Tuning a nanobody against pseudouridine synthase

A glutamate on one helix of pseudouridine synthase offers a binder a negative charge to pair with and oxygens to hydrogen-bond to. Around it lies a mostly helical surface that mixes hydrophobic and charged side chains, and this is the site approached by the 116-residue nanobody studied here. All structures and binding effects come from a computer model's assessment of the interface, and none is measured.

The target, which may be a single domain of the enzyme: MPHLRFRAVDPQTVQTLSKPLIDELKPLMDCPREDFTFEYIYSTFFHEGEVSSAYPFVEVLWFDRGQEVQDAVAKVVTSQVRGVIGEDVDVAVIFTALDAKGYYDNGEHY

The starting nanobody: QVQLVESGGGLVQPRGSLRLSCAASGFIDDIIYVSWYRQAPGKEREMVSTIYTSVSITNYSDSVKGRFTISRDNAKNTVYLHMNSLKPEDTAVYYCNALLLRGRPWGQGTQVTVSS

Folding the sequences together gives this model.
Amino acid sequence: MPHLRFRAVDPQTVQTLSKPLIDELKPLMDCPREDFTFEYIYSTFFHEGEVSSAYPFVEVLWFDRGQEVQDAVAKVVTSQVRGVIGEDVDVAVIFTALDAKGYYDNGEHY
Amino acid sequence: QVQLVESGGGLVQPRGSLRLSCAASGFIDDIIYVSWYRQAPGKEREMVSTIYTSVSITNYSDSVKGRFTISRDNAKNTVYLHMNSLKPEDTAVYYCNALLLRGRPWGQGTQVTVSS
């Protein structure tokens, strides 16, 4: 943990980000490199009855570290995605704070 | 647009000290963090230290922990790298770099030479 889910980017973009984004986020999240997971999620988007271009949508599942760290993570993720796919791209980042007692690793919770 | 100008490099003896400056101008409110990097001849550019603008977080490479300190003067829009206990292996061109929501500008670099 943390676990990042990427929608509306191609899998090559997620692959490209999966190393440098750890370098950027590790000091903010204070966790080992092996704790990071980067997941590509295939999605089809619709708007007004048509298939739509969407915008990169990144969900961060994590154990909360406060608003200041959250803001910094959101900015870093936004900047790194733009660095790969374009500086003018809209990027959404959302956070899902996990409850330690609801997270089971090999059958045991934190 | 953000512009970065390094200064403070020079020739120094082993175990000496040096302070590098990175002065930022332009749309500086867009800066997420400032980093110092260095590149020795024949080596790849490597991160030295990072300071964030909106959180009290700094980061150091293992090779400089305990010897280098990064700090920021908001009134001067300047980031400093205080280098102490310098070793010949610290010889490199030192670059400052800023991460923005749009872009990652680099300074021109400043040479630090630690004599053997």
């Amino acid at each position: 943990m943390p676990h990042l889910r990427f929608r509306a980017v191609d899998p090559q973009t997620v692959q490209t980000l999966s190393k440098p984004l750890i370098d950027e986020l590790k000091p903010l999240m204070d966790c080992p490199r092996e704790d990071f997971t980067f997941e590509y999620i295939y999605s089809t988007f619709f708007h007004e009855g048509e298939v739509s271009s969407a915008y990169p949508f990144v969900e961060v599942l994590w154990f909360d570290r406060g608003q200041e760290v959250q803001d910094a993570v959101a900015k870093v993720v936004t900047s790194q995605v733009r660095g790969v796919i374009g500086e003018d791209v809209d990027v959404a980042v959302i956070f899902t704070a996990l409850d330690a007692k609801g997270y089971y690793d090999n059958g045991e919770h934190y | 647009q953000v512009q970065l100008v390094e200064s403070g490099g020079g020739l120094v003896q082993p175990r000496g000290s040096l302070r590098l400056s990175c002065a930022a101008s332009g749309f500086i409110d867009d800066i997420i963090y400032v980093s110092w990097y260095r590149q020795a001849p024949g080596k790849e550019r490597e991160m030295v230290s990072t300071i964030y603008t909106s959180v009290s977080i700094t980061n150091y490479s293992d090779s400089v922990k305990g010897r280098f300190t990064i700090s920021r003067d908001n009134a001067k829009n300047t980031v400093y790298l205080h280098m102490n206990s310098l070793k010949p292996e610290d010889t490199a061109v030192y670059y400052c770099n800023a991460l923005l929501l749009r872009g990652r500008p680099w300074g021109q670099g400043t040479q630090v030479t630690v004599s053997s």

Numbering runs sequentially along each chain and follows no antibody convention. The glutamate is the target's E24. At the start it forms a salt bridge with the nanobody's R104 and a hydrogen bond with Y33, while its backbone hydrogen-bonds to Y52. The nanobody's CDR2 loop covers target P27, L28 and E68, CDR1 reaches K75, and CDR3 runs along the helix bearing T78, S79 and R82 toward E87 and D88. Every mutation is in the nanobody, and each variant is compared with its parent, the best design up to that point.

What happens when I32L replaces a CDR1 isoleucine with its isomer?

Prediction: affinity decreases sharply. In the parent, I32 rests against target K75, but with leucine the model finds no reliable placement for the nanobody. The two side chains are equally large and similarly hydrophobic, which suggests that shape matters here: isoleucine branches right next to the backbone, and leucine one carbon further out.

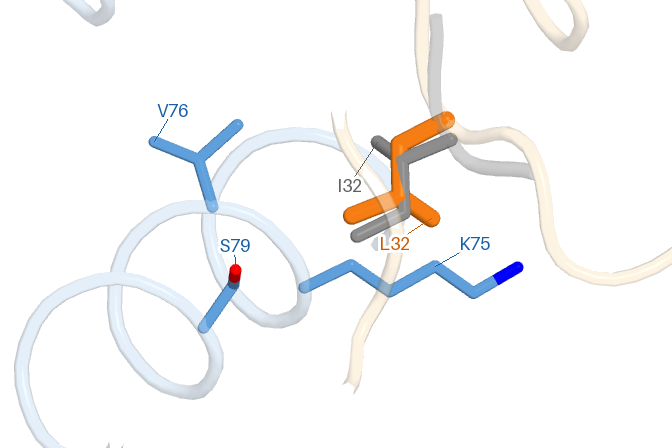
I32L near target K75, V76 and S79, with the old side chain in gray, the new one in orange and the target's residues in blue. Only one of the repeated predictions is pictured each time, with dashes for its possible hydrogen bonds; the description keeps to bonds found in a majority of the models.

How does N59V, a polar-to-hydrophobic mutation in CDR2, fare?

Prediction: the variant ranks higher. Valine lies against target P27, as asparagine did, and elsewhere the nanobody's R102 gains contact with target R82. A proline ring presents a nonpolar face with little to offer an amide, so a hydrocarbon side chain is plausibly the better partner. This variant becomes the parent.

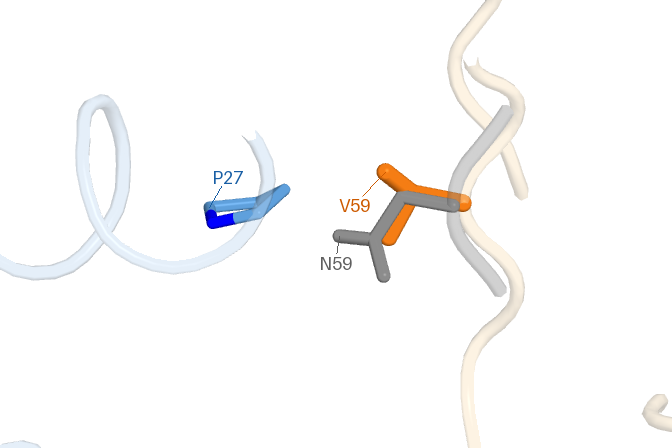
N59V beside target P27.

What does L100F do by putting an aromatic ring into CDR3?

Prediction: affinity is much lower. L100 hydrogen-bonds to target S79 through its backbone, and the phenylalanine variant has no dependable bound arrangement. Phenylalanine has the same backbone groups, so that contact does not explain the result. Perhaps the leucine side chain helps hold the loop in shape.

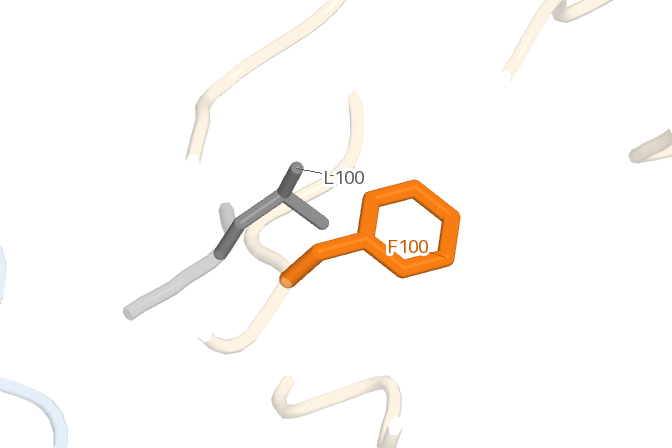
L100F, with the variant laid onto the earlier design's pose and no target residue near enough to draw.

What follows when Y52N exchanges a CDR2 tyrosine for a small amide?

Prediction: the variant ranks far worse. Y52 covers target L28 and hydrogen-bonds to the backbone of E24, whereas with N52 the model cannot settle on a complex. Asparagine can form hydrogen bonds too, but it probably lacks both the reach and the broad ring needed to cover an exposed leucine.

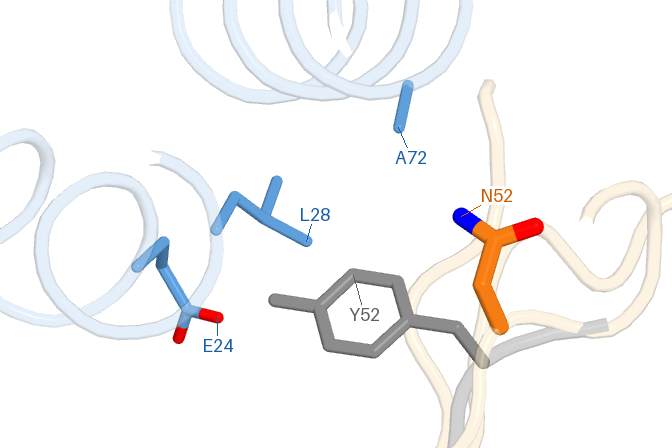
Y52N with target E24, L28 and A72.

Back in CDR3, what is the effect of the smaller side chain in L100V?

Prediction: affinity falls steeply. The parent's backbone bond to target S79 again gives way to an uncertain complex. Both a larger and a smaller hydrophobic residue now rank far below leucine, so hydrophobicity alone is not enough. Leucine's particular shape may support the loop, although its contacts with the target do not show how.

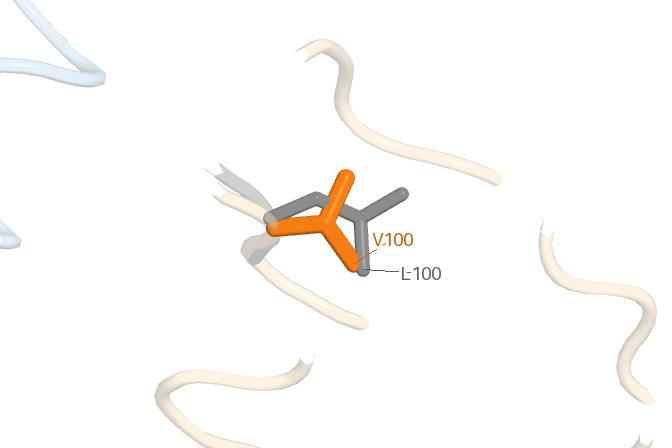
L100V, with no target residue close enough to appear.

How does I32T compare, keeping the branch near the backbone while adding a hydroxyl?

Prediction: the variant ranks far lower. Threonine still touches target K75, but CDR3 loosens at target R82, losing the backbone hydrogen bond from L101 and the packing from R102. Together with I32L, this suggests that the position needs both isoleucine's branching and its nonpolar bulk. A contact can persist while the fit around it deteriorates.

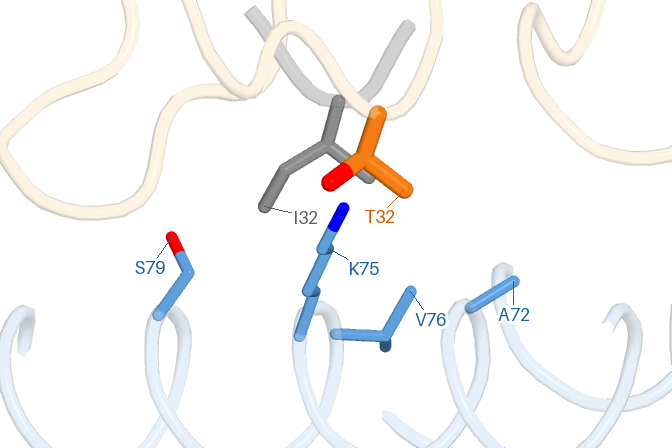
I32T among target A72, K75, V76 and S79.

What comes of lengthening a CDR2 side chain with V59L?

Prediction: affinity increases. Leucine keeps the contact with target P27, and its extra carbon may cover the ring more fully, extending the trend from asparagine to valine. The gain comes even though the nanobody's Y52 loses its hydrogen bond to the backbone of target E24. That hints that tyrosine's main contribution is its ring against L28. L59 is carried forward in the new parent.

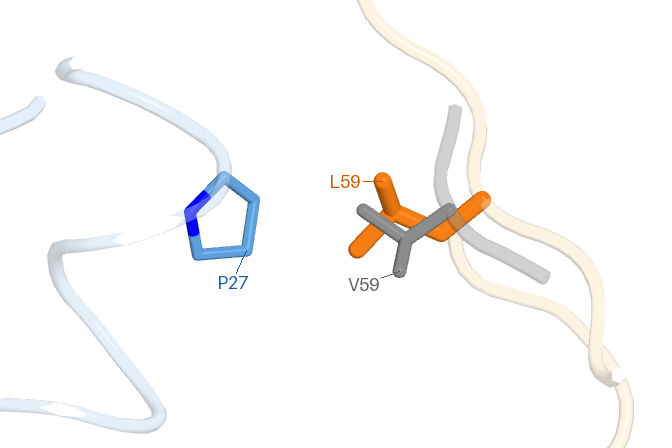
V59L next to target P27.

What happens when Y33H swaps one ring for another in CDR1?

Prediction: affinity is lower. Histidine, like tyrosine, both hydrogen-bonds to target E24 and lies against it, and the bond from Y52 to the E24 backbone even returns. The contacts therefore do not account for the drop. One possibility is that the shorter, smaller ring makes the same interactions with poorer geometry.

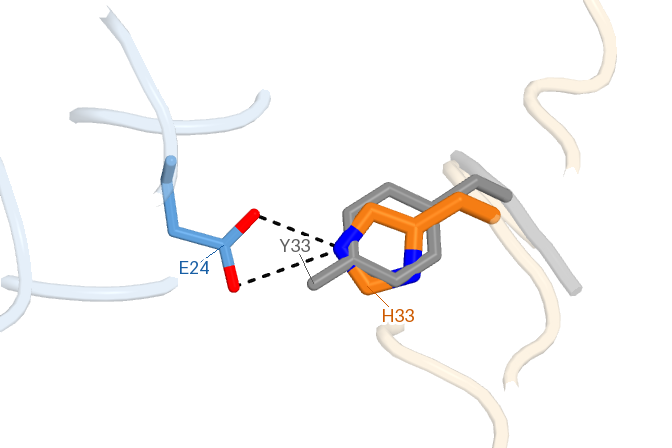
Y33H alongside target E24.

What does G103H do by giving a CDR3 glycine a side chain?

Prediction: the variant ranks much worse. In the parent, the backbone of G103 hydrogen-bonds to target E87, while with histidine the nanobody's position becomes unclear. Glycine fits tight spaces and adopts backbone angles that other residues resist, so a ring here may crowd the interface or distort the loop.

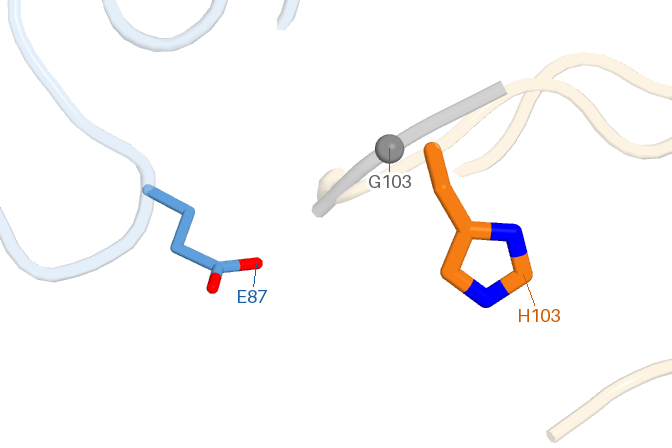
G103H near target E87.

How does R102N, which removes a positive charge from CDR3, turn out?

Prediction: affinity is higher. In this parent, R102 hydrogen-bonds to the backbone of target E87, but it also presses against target R82, bringing like charges together. Asparagine instead hydrogen-bonds to R82 and nestles against both R82 and E87. Replacing repulsion with a neutral polar partner is the likely benefit. Elsewhere, the nanobody's V55 gains contact with target V69, while the backbone bonds from L101 to R82 and from G103 to E87 disappear. Since the latter is dispensable here, glycine's value probably lies in its size or flexibility. This variant takes over as the parent.

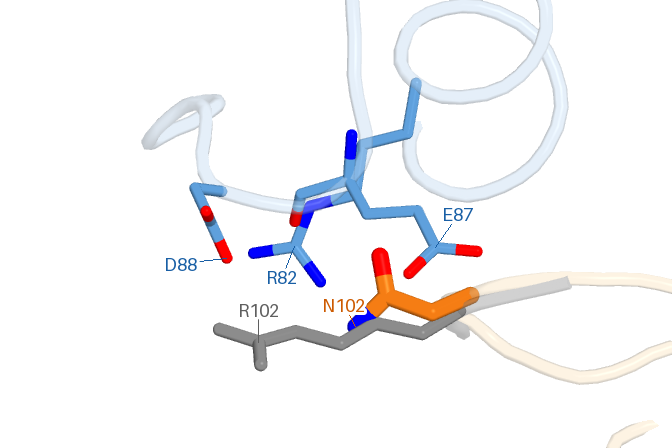
R102N with target R82, E87 and D88.

What is the effect of I28T, which makes a CDR1 position more polar?

Prediction: affinity is essentially unchanged. Neither isoleucine nor threonine at this position stays in contact with the target. The same exchange was very costly at position 32, so its effect evidently depends on where the side chain sits. The parent keeps I28.

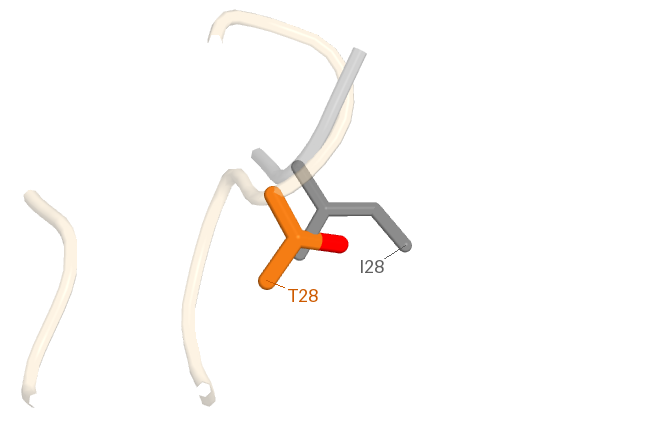
I28T, with no target residue within drawing range.

What about the polar-to-hydrophobic exchange T53V in CDR2?

Prediction: the variant ranks about level with the parent. The two residues are similar in shape, and neither engages the target consistently. The nanobody's V55 loses its contact with target V69 at no evident cost, which suggests that this contact is a minor one. T53 stays.

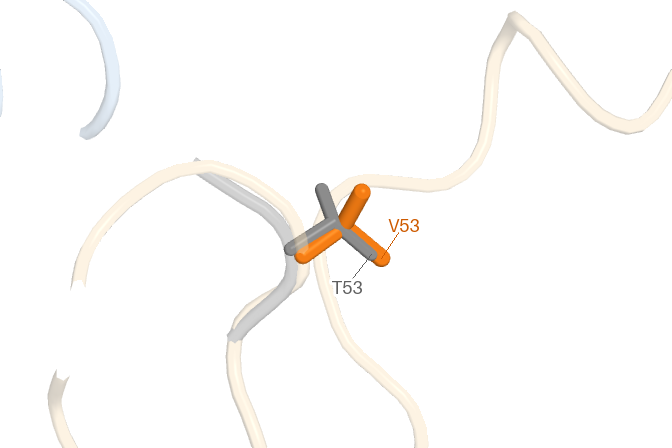
T53V, with no target residue near enough to show.

What follows when Y33S keeps a hydroxyl in CDR1 but drops the ring?

Prediction: affinity decreases greatly. Serine has no lasting contact with the target, so both the hydrogen bond and the packing at E24 are gone. The nanobody's I32 also slips off target V76, and V55 off V69. Tyrosine ranks above histidine, and serine falls much further, which suggests that this position needs a sizeable ring to carry a polar group out to the glutamate.

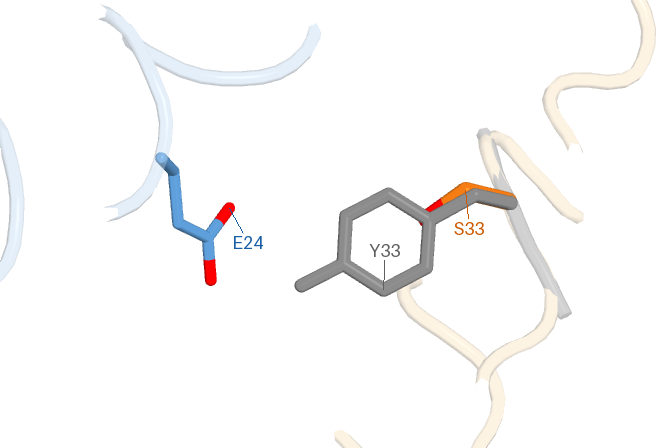
Y33S and target E24.

How does removing a negative charge from CDR1 with D29S play out?

Prediction: the ranking hardly moves. Aspartate makes no persistent contact with the target here, and neither does serine. Unlike the charge at position 102, this one has no close target partner, which probably explains the indifference. The mutation is not kept.

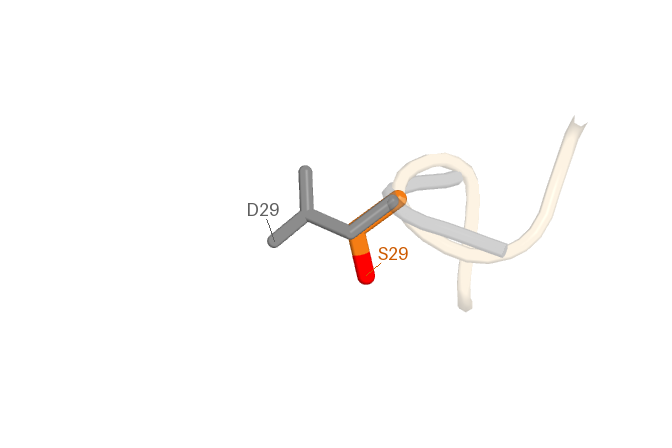
D29S, with no target residue close enough to draw.

What happens when L101M puts an unbranched side chain into CDR3?

Prediction: the variant ranks lower. Methionine lies against target K75 and T78, just as leucine does, and the only contact lost is between the nanobody's V55 and target V69. T53V lost that one without penalty, so the contacts offer no clear explanation. Leucine's more compact, less flexible side chain may simply sit better on the nonpolar parts of the lysine and threonine.

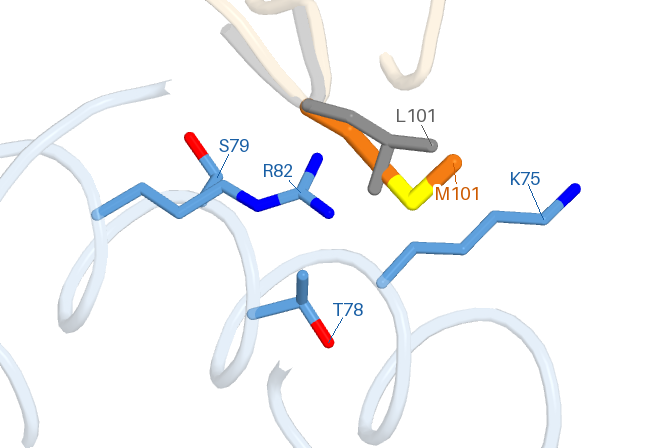
L101M among target K75, T78, S79 and R82.

What does S56N change by trading one polar CDR2 residue for another?

Prediction: affinity stays about the same. Although its neighbors V55 and I57 touch the target, position 56 has no regular contact as either serine or asparagine, so the amide apparently finds no partner. The parent is retained.

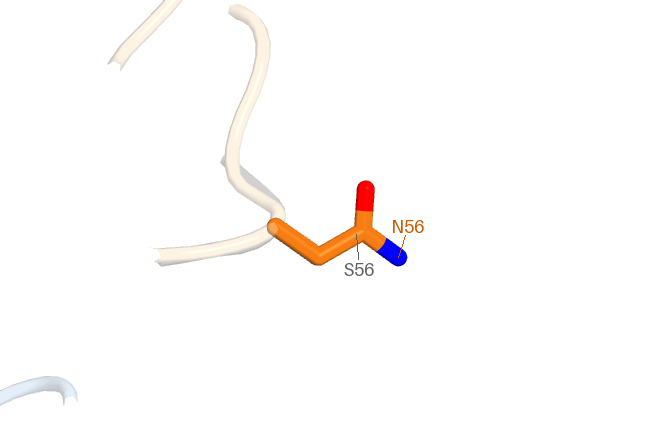
S56N, with no target residue lying close enough to be shown.

The best design overall is the R102N variant, which carries N59L (reached through valine) and R102N relative to the start. It ranks far higher than the starting nanobody, and its interface is modelled with confidence.

Its sequence: QVQLVESGGGLVQPRGSLRLSCAASGFIDDIIYVSWYRQAPGKEREMVSTIYTSVSITLYSDSVKGRFTISRDNAKNTVYLHMNSLKPEDTAVYYCNALLLNGRPWGQGTQVTVSS

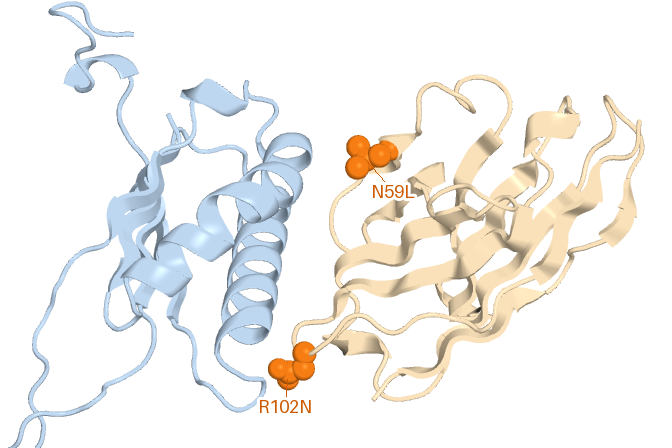
The whole final complex, with the target in pale blue, the nanobody in pale orange and the side chains that differ from the start as orange spheres.

Against this target, the predictions favor a hydrophobic CDR2 face over target P27 and L28, with leucine at nanobody position 59 and the ring of Y52. Target E24 is best met by a tyrosine at position 33. The R104 salt bridge to E24 and the packing of V55 and I57 also belong to the final interface, though no variant tests them. Along the helix bearing target K75, V76 and T78, the predictions prefer isoleucine at 32 and leucine at 101. They also favor leucine at 100, whose backbone bonds to S79, glycine at 103, and a neutral hydrogen-bonding residue such as asparagine at 102.

The predictions argue against placing a positive charge beside target R82, shrinking either of the tyrosines at 33 and 52, adding bulk at 103, or treating hydrophobic residues as interchangeable at 32, 100 and 101. Positions 28, 29, 53 and 56, which stay clear of the target, tolerate the mutations tried but offer no predicted gain.